Q: The target is the chromo domain of Drosophila melanogaster chromodomain-helicase-DNA-binding protein 1: ETIERILAQRAGKRGCTGNQTTIYAIEENGFDPHAGFDEKQTPDAETEAQFLIKWKGWSYIHNTWESEATLRDMKAKGMKKLDNFIKKEKEQAYWRR

The starting minibinder is: MSEGNREGRLAEYRILIRAAKEHLVDTRARLRELRAARAAESREGAREIRELERQEKRLENDIVLFEAFYRRVAA

Predicted starting complex, target first:
């Protein structure tokens, strides 16, 4: 699978990634596995950086939240886009100071 | 759905709607560029135009769908 766009980043619930996080799955199951998550009341060990991925050839309803680790495990193509996204986010956070 | 869950869903729908709209603007701009360059006169250009036209329609449908989901959750 190839990354087309990275749309957002969050401090998300560790392991709450992949197909269970699509709007498609949430609407079908009637349940959002990330619902009620509050990073401020969650130990760092149970959180992780997650990225909202638009996949090449898939519509926006199939976007997934992924961690860097899950992207590497699936051997996703286009990882340079993740590196660029992270660099851009750090630069923008710096300038907002 | 609890209020915190609803707010999180709404925030994500806003991200998706914005991203899809930006993608639609880009798609339409590319179509204008290709049409102005008469790209349809080649096989490759005609294929690219058809692919972009299908993408444009899909994005329009995605936006309609996400806006409907947003309204349902916000109600």
């Amino acid at each position: 699978e190839t990354i087309e766009r990275i749309l957002a980043q969050r401090a998300g619930k560790r392991g709450c990634t992949g197909n269970q996080t699509t709007i498609y799955a949430i609407e079908e199951n009637g349940f959002d596995p990330h619902a009620g998550f509050d990073e401020k009341q969650t130990p760092d060990a149970e959180t992780e950086a997650q990225f909202l991925i638009k996949w090449k050839g898939w519509s926006y309803i199939h976007n997934t939240w992924e961690s860097e680790a899950t992207l590497r495990d699936m051997k996703a193509k286009g990882m340079k886009k993740l590196d660029n996204f992270i660099k851009k986010e750090k630069e923008q956070a710096y300038w907002r100071r | 759905m609890s209020e915190g869950n609803r707010e999180g869903r709404l925030a994500e729908y806003r991200i998706l709607i914005r991203a899809a709209k930006e993608h639609l603007v880009d798609t339409r701009a590319r179509l204008r560029e290709l049409r102005a360059a008469r790209a349809a006169e080649s096989r490759e250009g005609a294929r690219e135009i058809r692919e972009l036209e299908r993408q444009e329609k899909r994005l329009e449908n995605d936006i309609v769908l996400f806006e409907a989901f947003y309204r349902r959750v916000a109600a």

A: Every structure and effect on binding described here is computed rather than measured.

Q: In round 1, does the binder tolerate Glu12 to Asp, Tyr13 to Asn and His23 to Leu without losing affinity?

A: No, predicted affinity falls far below that of the start, which remains the reference. There, Glu12, Tyr13 and His23 hydrogen-bond to target Trp65, Glu27 and Tyr60, respectively. Shorter or nonpolar replacements may forfeit those bonds, but the variant cannot be placed reliably.

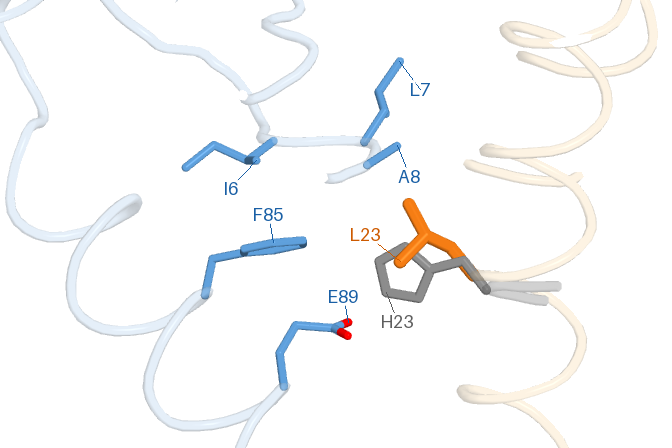
His23 to Leu, with the old binder overlaid on the new pose, the old side chain gray, the new orange, and target Ile6, Leu7, Ala8, Phe85 and Glu89 blue. In every panel, a dashed line is a polar contact in that particular model; the text goes by what most predictions agree on, which may be fewer bonds.

Q: What is expected of Ala20 to Tyr and Asp62 to Tyr in round 2?

A: Binding is likely much impaired, with no dependable pose. Binder Ala20 rests against target Tyr60, which binder Asp62 also grazes, so the added rings may crowd it.

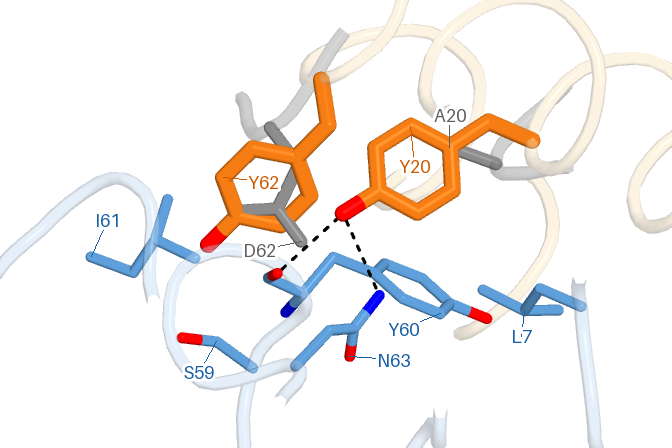
Ala20 to Tyr and Asp62 to Tyr, with target Ser59, Tyr60 and Ile61.

Q: Does round 3, Tyr13 to Arg, Ala19 to Val and Asp26 to Trp, raise, lower or preserve binding?

A: It lowers predicted binding. Arg13 trades a hydrogen bond to target Glu27 for a salt bridge, and Val19 keeps alanine's contacts with target Leu7 and Tyr60. Trp26, however, gives up the salt bridge to target Arg5 and finds no stable partner, which may contribute to the loss.

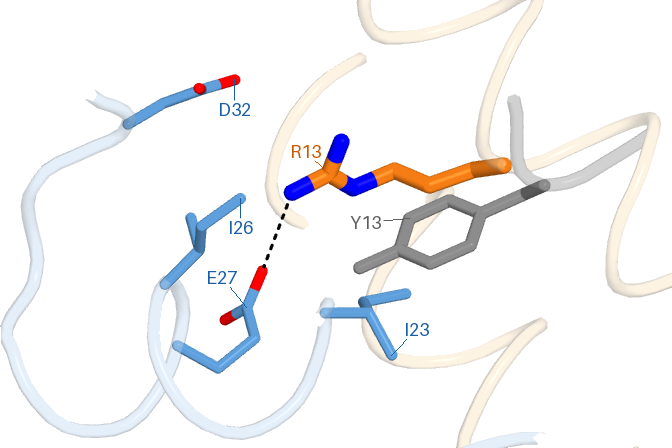
Tyr13 to Arg, with target Ile23, Ile26, Glu27 and Asp32.

Q: Are Arg9 to His, Ala19 to Leu and Phe69 to Tyr tolerated in round 4?

A: No, modelled affinity drops. His9 gains a hydrogen bond to target Asp32, and Tyr69 keeps the old ring's contacts. Leu19 only skims target Leu7 and Tyr60, where alanine sits snugly, suggesting that a larger side chain fits poorly.

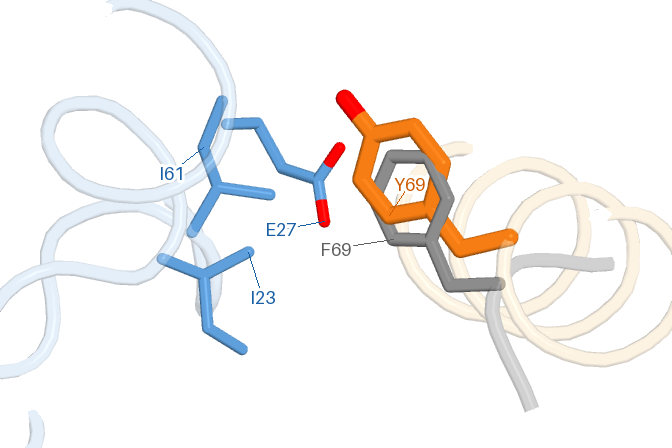
Phe69 to Tyr, with target Ile23, Glu27 and Ile61.

Q: How should His23 to Met and Phe66 to Tyr fare in round 5?

A: Binding is likely far weaker, and the pose is uncertain. Methionine cannot reproduce histidine's hydrogen bond to target Tyr60. Binder Phe66 lies against target Ile23, Tyr60 and Ile61, a hydrophobic patch where burying a hydroxyl could be costly.

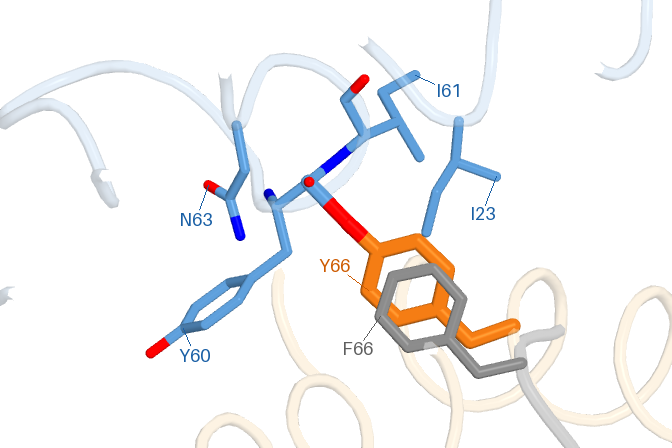
Phe66 to Tyr, with target Ile23, Tyr60 and Ile61.

Q: Which way do Asn5 to Val, Ala20 to Arg and Phe66 to Trp move binding in round 6?

A: They lower it sharply in the prediction, leaving no trustworthy pose. In the reference, Asn5 touches target Ala35, while Ala20 and Phe66 both meet target Tyr60. Extra bulk around that ring is a plausible cause.

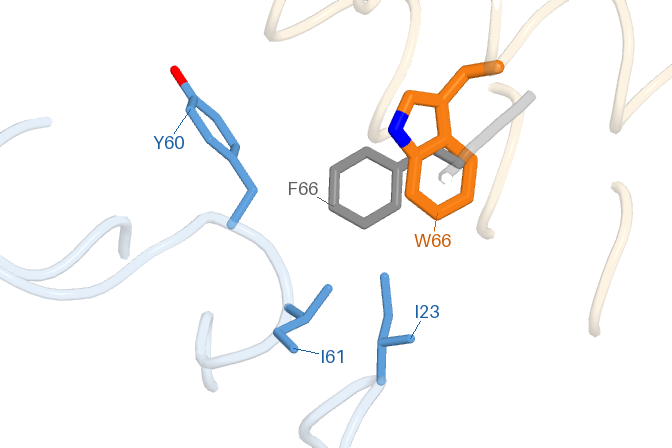
Phe66 to Trp, with target Ile23, Tyr60 and Ile61.

Q: Is Arg58 to Met tolerated in round 7?

A: Yes, and predicted affinity even improves, making this the reference. Arg58, on the binder's second helix, has no lasting target contact, whereas methionine lies against target Trp58 and Ser59. Binder Asp62 and Leu65 also settle against target Tyr60 and Ile61, respectively, so a flexible nonpolar side chain seems to help seat this helix.

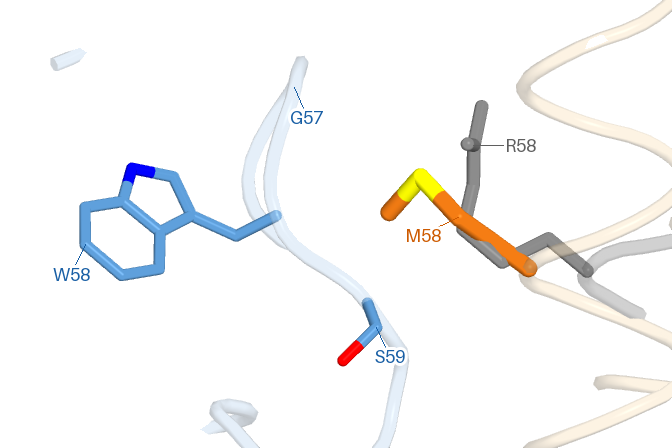
Arg58 to Met, with target Gly57, Trp58 and Ser59.

Q: What is the outlook for round 8, Ala19 to Tyr, Asp62 to Trp and Phe69 to Ile?

A: Binding is likely much impaired, with no reliable placement. Tyr19 may overfill alanine's space by target Leu7 and Tyr60, and Trp62 removes a carboxylate that hydrogen-bonds to the Tyr60 backbone. The effect of removing Phe69 from target Ile23 and Glu27 cannot be separated.

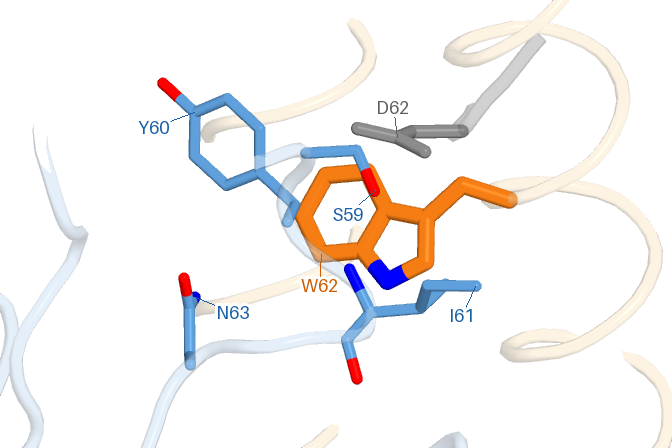
Asp62 to Trp, with target Ser59, Tyr60 and Ile61.

Q: Does Phe69 to Trp raise, lower or preserve binding in round 9?

A: It roughly preserves computed binding, and the reference keeps Phe69. Tryptophan stays against target Glu27 but leaves target Ile23. Hydrogen bonds to target Trp65 and Glu27 disappear elsewhere, while binder His23 gains one to target Arg5, perhaps compensating.

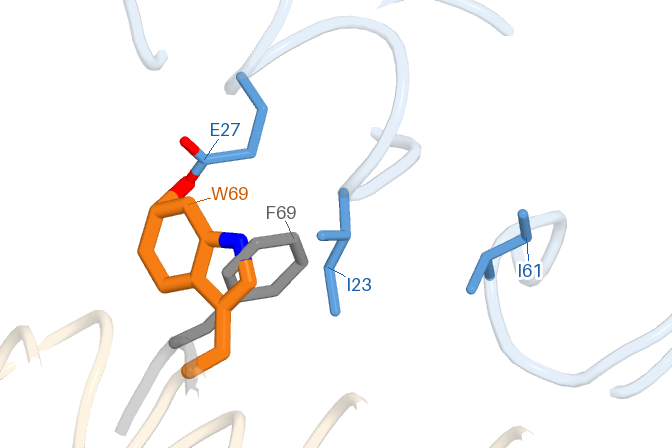
Phe69 to Trp, with target Ile23, Glu27 and Ile61.

Q: Does affinity survive Ala20 to Trp, His23 to Glu and Asp62 to Asn in round 10?

A: No, the predicted loss is large and the pose unresolved. All the original residues contact target Tyr60. Tryptophan may crowd it, while glutamate could repel target Glu4.

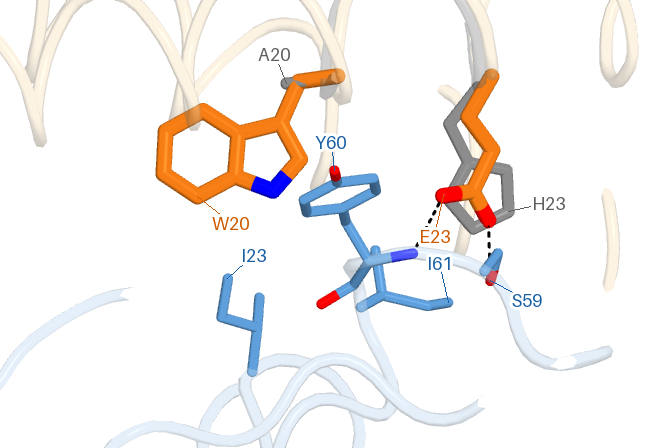
His23 to Glu and Ala20 to Trp, with the old binder overlaid on the new pose, and target Ile23, Ser59, Tyr60 and Ile61.

Q: What is expected from His23 to Leu and Phe69 to Ile in round 11?

A: Binding is likely far weaker, with no convincing pose. Binder His23 nestles among target Glu4, Arg5 and Tyr60, a polar setting where leucine cannot hydrogen-bond. Losing the Phe69 ring may also matter.

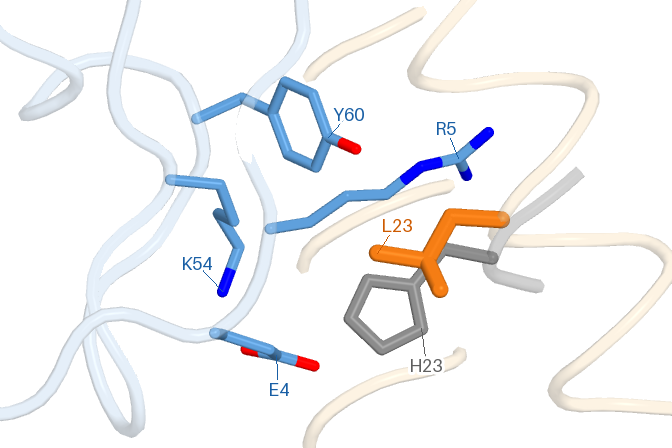
His23 to Leu, with target Glu4, Arg5, Lys54 and Tyr60.

Q: In round 12, do Asn5 to Glu, Ala19 to Gly and Phe69 to Arg raise, lower or preserve binding?

A: They raise predicted binding greatly, and all enter the reference. Alanine's packing against target Leu7 and Tyr60 gives way to a hydrogen bond from the Gly19 backbone to Tyr60. Glu5 and Arg69 only brush target Ala35 and Glu27, but binder Arg9 and Leu16 gain contacts with target Ile26 and Asn63, respectively. Removing the methyl group may let the first helix approach more closely, though no variant isolates it.

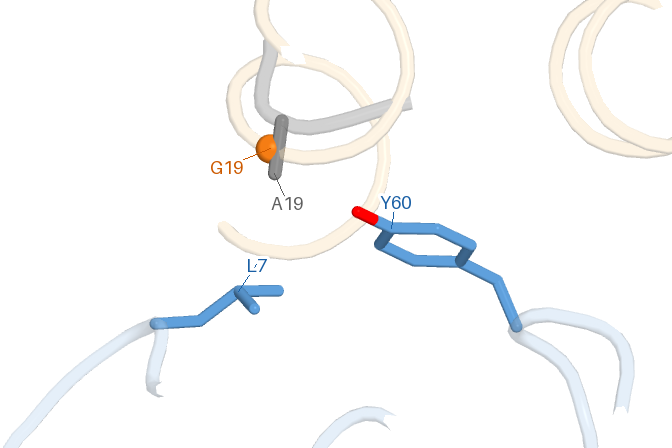
Ala19 to Gly, with target Leu7 and Tyr60.

Q: Are Glu12 to Leu and Gln55 to Ser tolerated in round 13?

A: Yes, modelled affinity even improves slightly, and both join the reference. Position 12 exchanges a hydrogen bond to target Trp65 for hydrophobic contact with target Ile23, possibly a favorable trade. Ser55 loses glutamine's faint contact with target Glu4, which now hydrogen-bonds to binder His23.

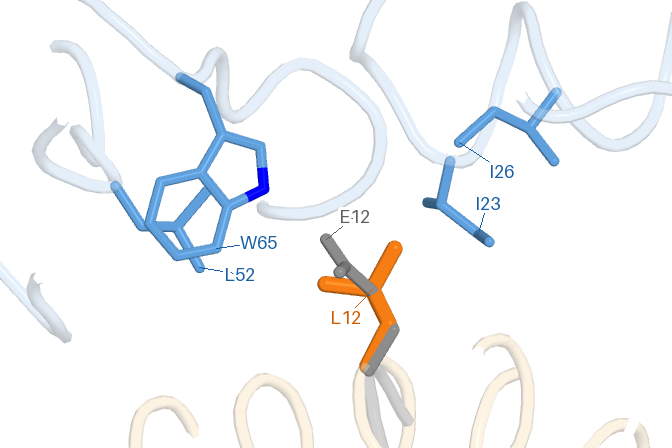
Glu12 to Leu, with target Ile23, Ile26, Leu52 and Trp65.

Q: How should His23 to Asp compare with the reference in round 14?

A: Binding is likely impaired. Aspartate keeps the hydrogen bond to target Tyr60 and pairs with target Arg5, but binder Asp26 loses its own bridge to that arginine. Asp23 also puts negative charge beside target Glu4, histidine's former hydrogen-bond partner. Repulsion and competition for Arg5 probably outweigh the gain.

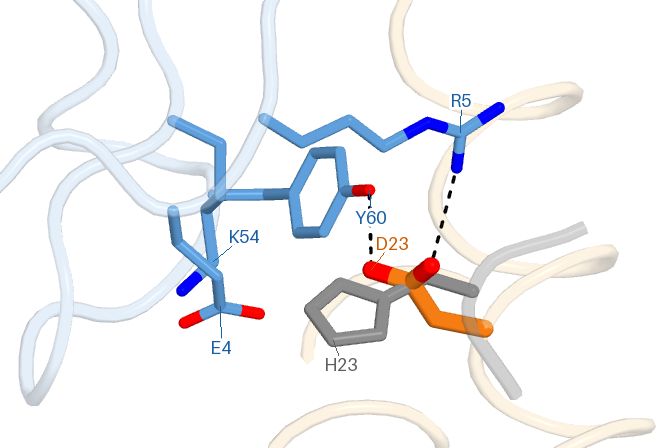
His23 to Asp, with target Glu4, Arg5, Lys54 and Tyr60.

Q: Which way does binding go in round 15, with Arg9 to Asn, Leu16 to Glu and Asp26 to Trp?

A: It is predicted to fall steeply. The salt bridges from Arg9 to target Glu27 and from Asp26 to target Arg5 vanish, although binder Arg69 picks up Glu27. Glu16 hydrogen-bonds to target Asn63 but replaces leucine with a charge against hydrophobic target Ile23, probably at a cost.

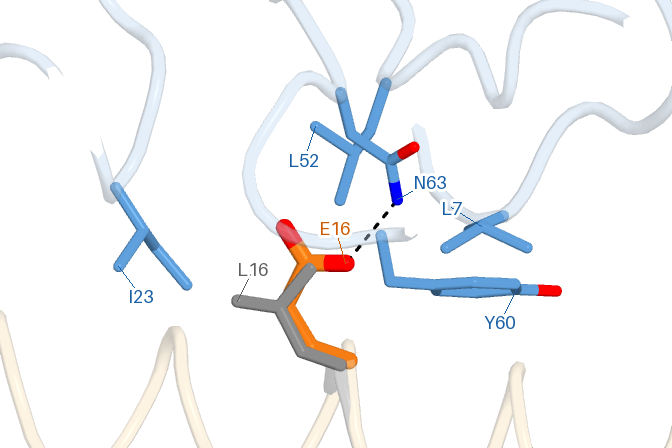
Leu16 to Glu, with target Leu7, Ile23, Tyr60 and Asn63.

Q: Can the binder take His23 to Asp, Asp26 to Glu and Phe66 to Leu without loss in round 16?

A: No, computed affinity declines. Asp23 again sits near the like charge of target Glu4, and Glu26 fails to hold target Arg5 despite keeping its charge. Leu66 leaves target Ile23 and scarcely reaches target Tyr60 and Ile61, apparently underfilling the ring's place.

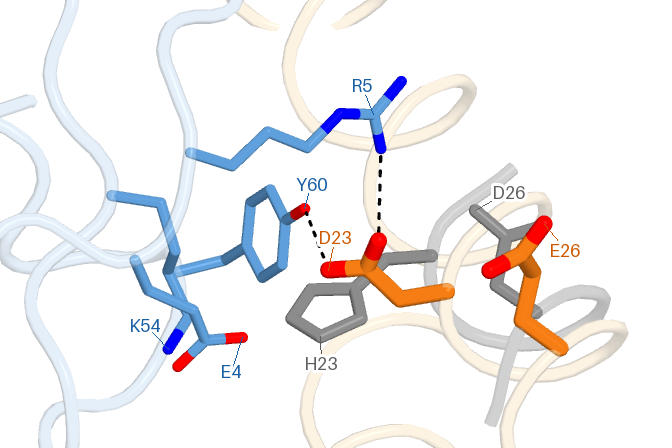
His23 to Asp and Asp26 to Glu, with target Glu4, Arg5 and Tyr60.

Q: What is the expected outcome of round 17, His23 to Asp, Leu59 to Ile and Phe66 to Leu?

A: Binding is likely weaker. Ile59 and Leu66 both loosen their predecessors' packing on target Tyr60. Asp23, still beside target Glu4, is unfavorable alone, so the cost of the other mutations is unclear.

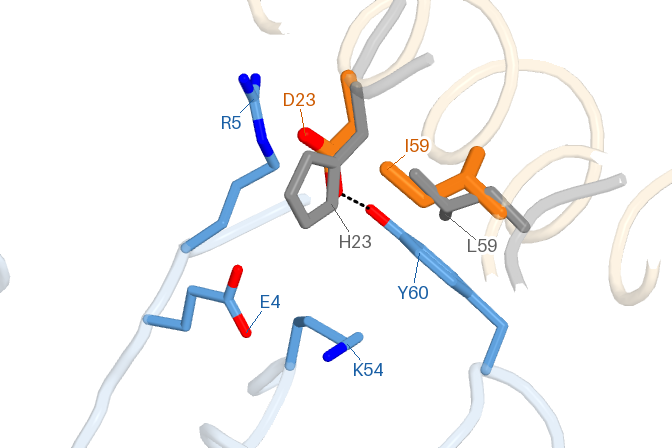
His23 to Asp and Leu59 to Ile, with target Glu4, Arg5 and Tyr60.

Q: Which design is best overall?

A: The round 13 reference, predicted to bind far better than the start. It carries Asn5 to Glu, Glu12 to Leu, Ala19 to Gly, Gln55 to Ser, Arg58 to Met and Phe69 to Arg: MSEGEREGRLALYRILIRGAKEHLVDTRARLRELRAARAAESREGAREIRELERSEKMLENDIVLFEARYRRVAA

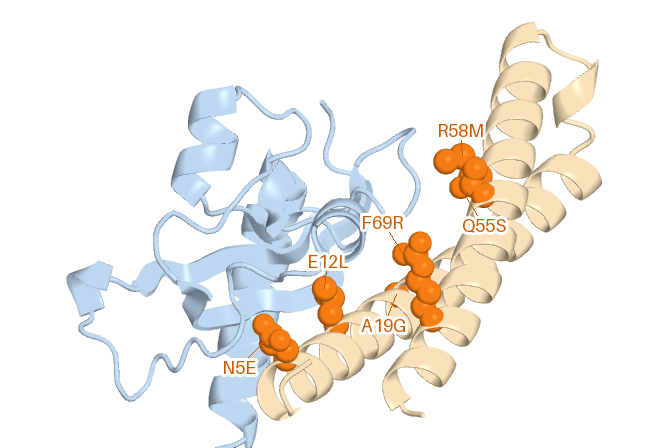
The final complex, with the target pale blue, the binder pale orange and side chains differing from the start as orange spheres.

Q: What does this target want from a binder?

A: The predictions favor a close fit around target Tyr60, made by the binder's small Gly19 and Ala20, hydrogen-bonding His23 and Asp62, and hydrophobic Leu59 and Phe66. They also favor nonpolar packing from binder Leu12, Tyr13 and Leu16 on target Ile23, and from binder Met58 beside target Ser59. At the edges, binder Arg9 and Asp26 complement the charges of target Glu27 and Arg5, while binder position 69 appears more permissive.

The predictions disfavor bulk at binder positions 19, 20 and 62, charge at 16, and replacing His23, Asp26 or Phe66. Most of this is inferred from combined mutations; the clearest preferences are methionine over arginine at 58 and histidine over aspartate at 23.